The starting design is an antibody Fv that sits against a largely helical surface of an FMN-dependent dehydrogenase from Microbacteriaceae. All structures and effects described here are computed, with each predicted complex scored at its interface, and none is measured.

Target sequence: MPSYRITITIGALRPGVKPEQVLPAATEAAAALTTVEAFDLGIVAGAPRIVIRFTADDESVARRVAVHVIQATHAVAEALHPKLTRRDGGRWYVVR

Starting design: VH: QITLKESGPTLVKPTQTLTLTCTFSGFSLSTKTIGASWIRQPPGKALEWLASILSGNVKLYNPSLKSRLTVTKDTSKNQVVLTMTNMDPVDTATYYCARLIFGIADYWGQGTLVTVSS VL: DIQMTQSPSSLSTSVGDRVTITCRASQDVSDILAWYQQKPGKAPKLLIYDASKLQSGVASRFSGSGSGTDFTFTISSLQPEDVATYFCQQEYSDSKTFGQGTKLEIK

Binder residues carry the prefix H: (heavy) or L: (light) and are numbered sequentially along each chain; unprefixed residues belong to the target. The heavy chain supplies mostly nonpolar contacts: H:K32 meets A32, H:F102 lies against L33 and R64, and CDR-H2 covers H68, Q71 and A72. On the light chain, L:D31 and L:D50 form salt bridges with R63 and R64, respectively, while the CDR-L3 backbone hydrogen-bonds to Q71. Each candidate is compared with the parent sequence, the best design up to that point.

## Candidate 1: H:T33S

With H:T33S in CDR-H1, computed binding goes down sharply. The threonine only grazes L33, yet removing its methyl group leaves the Fv without a reliable pose. So slight a contact does not explain the loss.

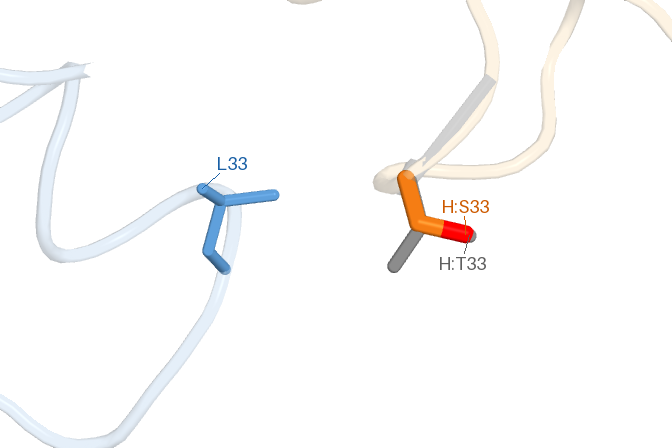
H:T33S is overlaid on the parent pose near L33, with the old side chain gray, the new one orange and target residues blue. Here and below, any dashes link polar atoms that lie close in one sampled model; only those that persist from model to model count as bonds in the text.

## Candidate 2: H:G56F

H:G56F in CDR-H2 is predicted to be strongly deleterious. The glycine has no stable target contact, and the phenylalanine variant cannot be placed with confidence. The loop may lack room for an aromatic ring.

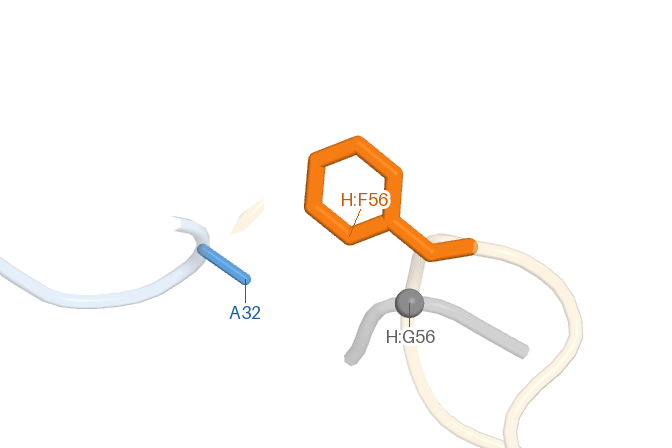
H:G56F is overlaid on the parent pose beside A32.

## Candidate 3: L:E91D

L:E91D in CDR-L3 is expected to reduce affinity greatly. The glutamate hydrogen-bonds to Q71 through its backbone, whereas aspartate yields no dependable complex. Because the charge is retained, side-chain reach or loop shape probably matters here.

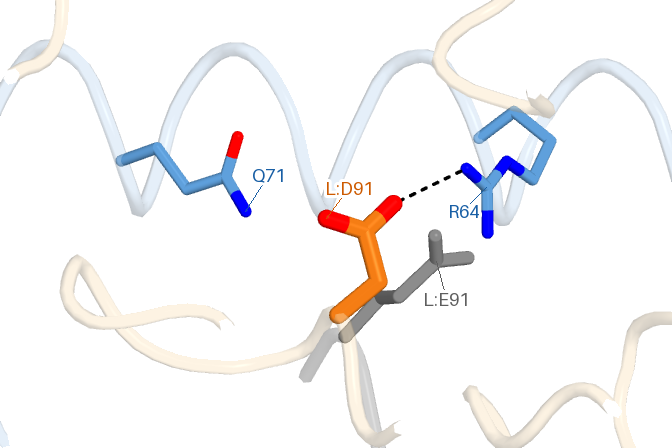
L:E91D is shown with R64 and Q71.

## Candidate 4: L:D94L

The L:D94L candidate is expected to be a stronger binder. At this CDR-L3 position, aspartate rests against H74, while leucine rests against Q71, and the pose shifts. H:K32 reaches A31, H:V58 reaches E28 and L:K53 forms a salt bridge with D58, although packing of H:L54 on H68 and H:F102 on R64 is lost. Leucine may suit the aliphatic part of Q71, but the benefit could also come from the repositioning. The substitution is carried forward.

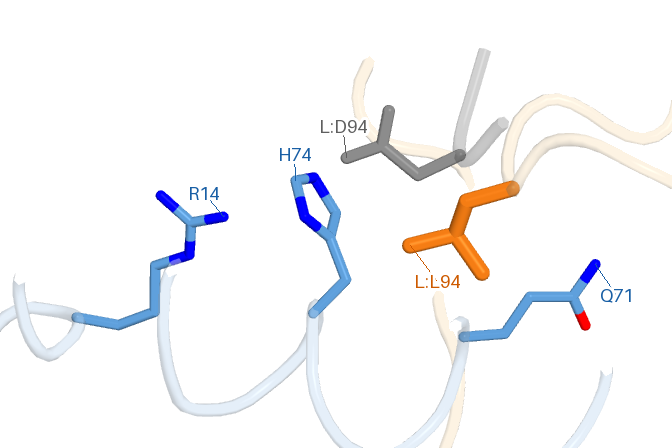
L:D94L is shown with R14, Q71 and H74.

## Candidate 5: H:G56N

H:G56N is far inferior by the score. The glycine now brushes E28, and with asparagine no convincing pose emerges. In this parent sequence, CDR-H2 may need the small size or backbone freedom of glycine.

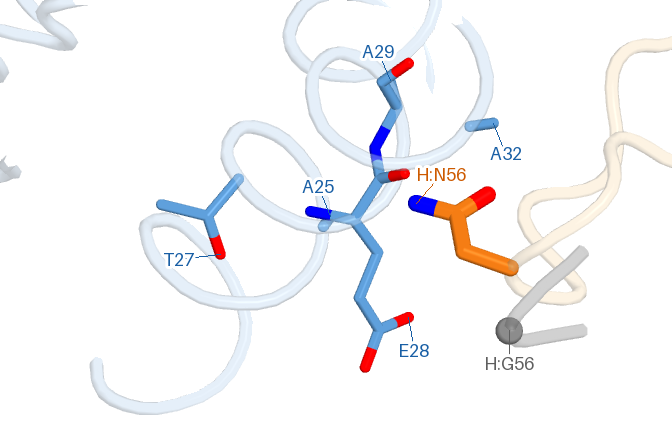
H:G56N is overlaid on the parent pose near E28, A29 and A32.

## Candidate 6: H:S55Y

Computed binding goes down steeply with H:S55Y. This CDR-H2 serine lies at the edge of contact with A32, and the tyrosine variant has no well-defined placement. A bulky ring plausibly crowds the helix that carries A32.

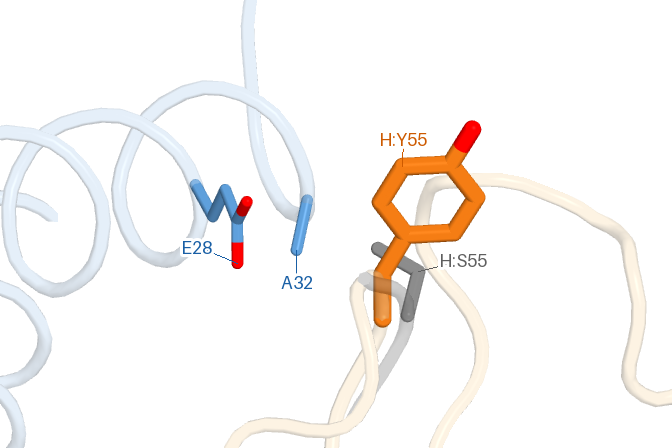
H:S55Y is overlaid on the parent pose near E28 and A32.

## Candidate 7: L:K96T

L:K96T in CDR-L3 is expected to reduce affinity. Lysine donates a hydrogen bond to Q71, which the shorter threonine apparently cannot reach. The L:E91 backbone bond to Q71 and the L:K53 salt bridge also disappear. New contacts, including a salt bridge from L:E91 to R64, do not compensate, suggesting that the bonds around Q71 are valuable.

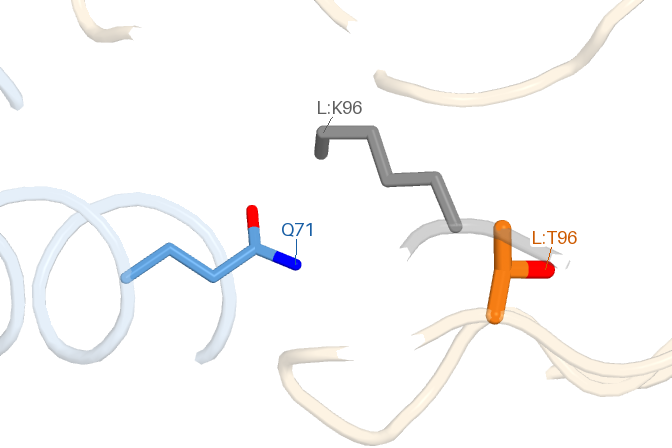
L:K96T is shown with Q71.

## Candidate 8: L:Y92F

L:Y92F is predicted to be neutral and is not kept. Either CDR-L3 residue lays its ring against V67 and bonds to Q71 through the backbone, so the hydroxyl appears dispensable.

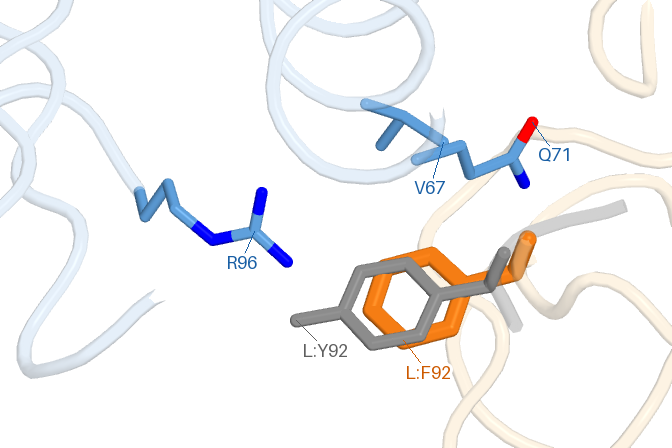
L:Y92F is shown with the target's V67, Q71 and R96.

## Candidate 9: H:T33S

H:T33S, now made in the parent sequence carrying L:D94L, leaves computed binding about the same and is not kept. The threonine's marginal contact with A32 vanishes. Elsewhere, gains such as a hydrogen bond from H:S55 to the A32 backbone accompany losses such as the L:K53 salt bridge. The contrast with candidate 1 suggests that tolerance here depends on the surrounding pose.

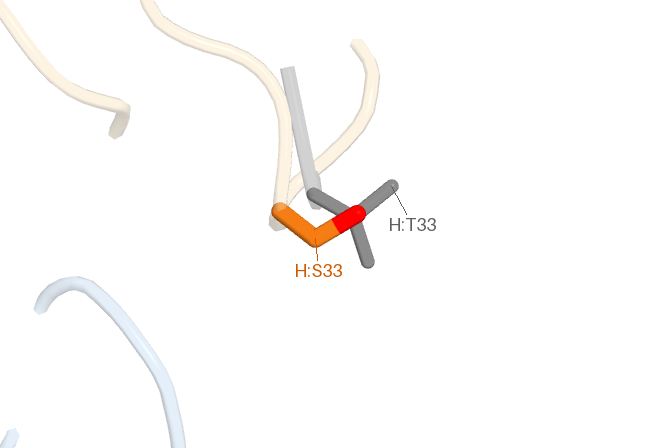
H:T33S is shown with the parent binder overlaid on the new pose and no target residue close enough to draw.

## Candidate 10: H:L54Y

H:L54Y in CDR-H2 is expected to enhance affinity. Leucine scarcely reaches H68, whereas tyrosine packs against it, plausibly because a longer, flat side chain suits the histidine ring. H:K32 trades A31 for A32 and T34, and H:S55 bonds to the A32 backbone. The L:K53 salt bridge and the H:F102 backbone bond to R64 are lost. The substitution joins the parent sequence.

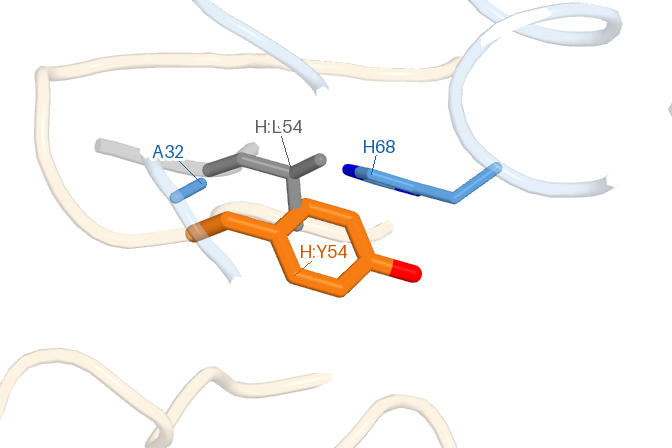
H:L54Y is shown with A32 and H68.

## Candidate 11: H:V58I

The H:V58I candidate is expected to be a weaker binder. Both side chains contact E28 and A29 from CDR-H2, so the contacts do not account for the difference. The extra carbon may fit poorly against the helix.

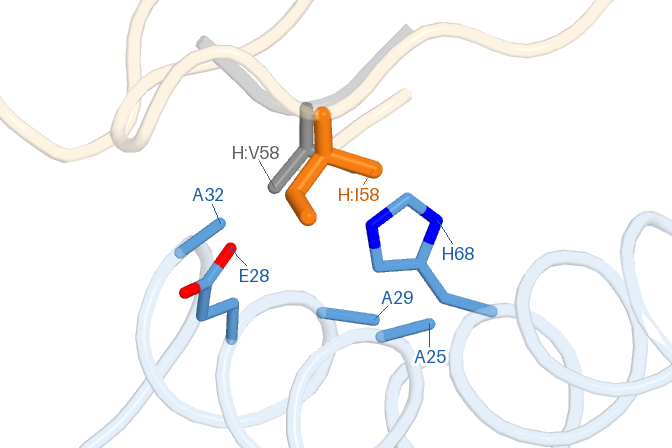
H:V58I is shown with nearby residues including E28, A29 and A32.

## Candidate 12: H:T33G

With H:T33G, computed binding goes up. Threonine only skims A32 and L33, while glycine forms a backbone-to-backbone hydrogen bond with A32. H:F102 also regains its packing on R64. Removing the side chain probably lets CDR-H1 approach or bend in a way that threonine and serine do not. The substitution is retained.

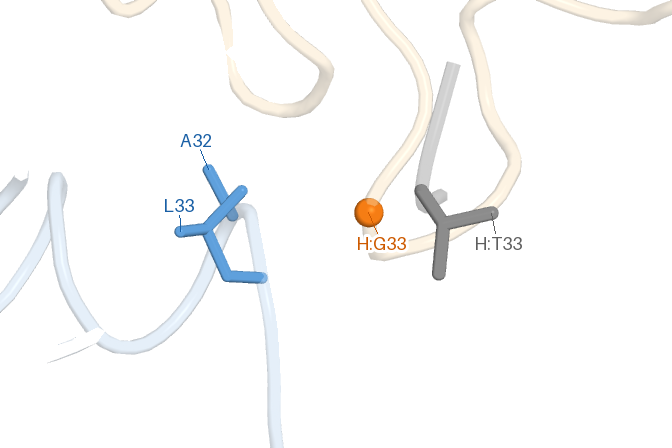
H:T33G is shown with A32 and L33.

## Candidate 13: H:N57D

H:N57D is equivalent by the score and is not adopted. Neither residue makes a lasting target contact, which may be why this CDR-H2 position tolerates a negative charge.

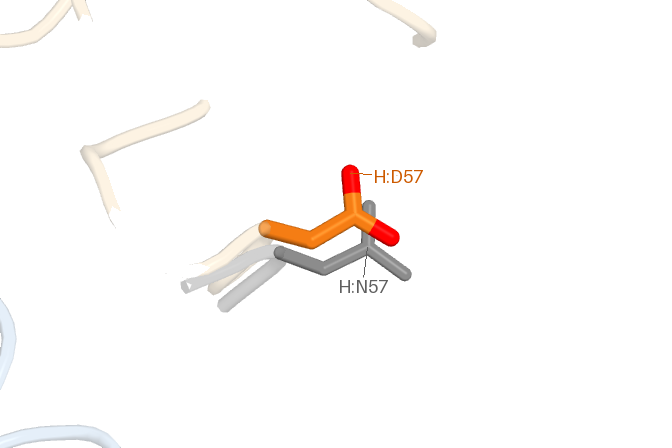
H:N57D is shown with no target residue near enough to draw.

## Candidate 14: H:G56N

H:G56N, repeated with H:L54Y and H:T33G in place, is predicted to be neutral. Glycine has no steady contact here, while asparagine bonds to the E28 backbone and touches A32. However, H:K32 and H:V58 stop packing against A32 and H:S55 loses its bond to it, so gains and losses may cancel. Which intervening substitution accounts for the difference from candidate 5 is unresolved. The glycine stays.

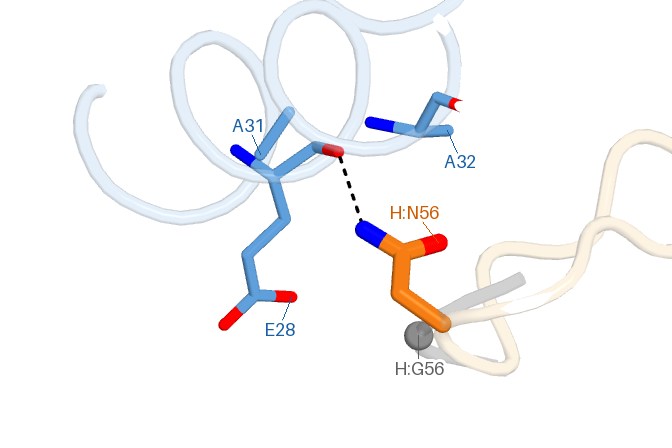
H:G56N is shown with E28, A31 and A32.

## Candidate 15: H:Y54L

The reversion H:Y54L is predicted to be strongly deleterious. Tyrosine spans L33 and H68, whereas leucine contacts A32 and H68. Packing of H:L60 on Q71 and H:F102 on R64 is also lost. The ring seems to help seat the heavy chain across both helices, a role that contact with H68 alone does not fill.

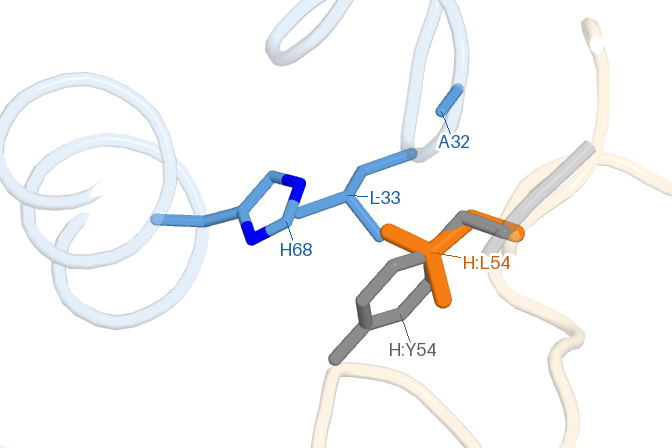
H:Y54L is shown with A32, L33 and H68.

## Candidate 16: H:Y54S

The H:Y54S candidate is expected to be a much weaker binder. Without the ring against L33 and H68, no trustworthy pose is found. Together with the leucine result, this suggests that neither a small hydroxyl-bearing residue nor an aliphatic one replaces tyrosine.

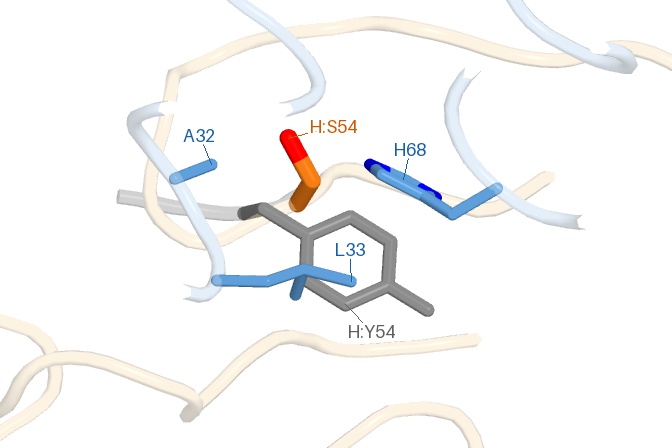
H:Y54S is overlaid on the parent pose near A32, L33 and H68.

## Candidate 17: L:D50Y

L:D50Y in CDR-L2 is far inferior by the score. The salt bridge to R64 gives way to packing against R63 and R64 and a hydrogen bond to the R64 backbone. L:I32 also loses R63, and L:K96 loses its bond to Q71. The added surface appears to be a poor exchange for charge pairing at this basic patch.

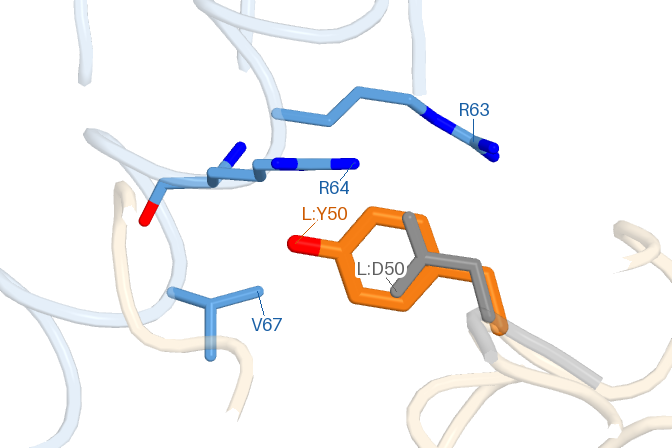
L:D50Y is shown with R63, R64 and V67, with the parent binder overlaid on the new pose.

## Final design and target preferences

The best design is candidate 12, which combines L:D94L with H:T33G/H:L54Y. It is expected to be a much stronger binder than the starting design, and its interface is predicted with confidence.

Final design: VH: QITLKESGPTLVKPTQTLTLTCTFSGFSLSTKGIGASWIRQPPGKALEWLASIYSGNVKLYNPSLKSRLTVTKDTSKNQVVLTMTNMDPVDTATYYCARLIFGIADYWGQGTLVTVSS VL: DIQMTQSPSSLSTSVGDRVTITCRASQDVSDILAWYQQKPGKAPKLLIYDASKLQSGVASRFSGSGSGTDFTFTISSLQPEDVATYFCQQEYSLSKTFGQGTKLEIK

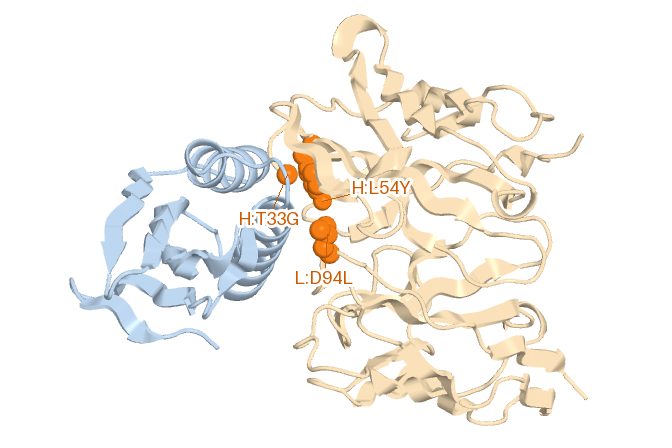
The final complex is shown with the target pale blue, the binder pale orange and side chains that differ from the start as orange spheres.

Along E28 to T34, the predictions favor a close approach by compact residues: H:G33 and H:S55 bond to the A32 backbone, and H:V58 lies against the helix. They favor tyrosine at H:54, spanning L33 and H68. H:F102 and H:I104 add nonpolar packing around R64, although neither is varied here.

On the light chain, the modelled interface pairs acids with arginines, L:D31 with R63 and both L:D50 and L:E91 with R64. An aromatic ring at L:92, tyrosine or phenylalanine, covers V67. Q71 is held by the CDR-L3 backbone, a long hydrogen-bond donor at L:96 and a leucine at L:94.

The predictions disfavor aromatic bulk at H:55 or H:56, isoleucine at H:58, smaller residues at H:54, shorter side chains at L:91 or L:96, and exchanging the L:50 carboxylate for a ring. Serine at H:33 and asparagine at H:56 range from strongly deleterious to neutral in these predictions, so they are best judged in the sequence that will carry them.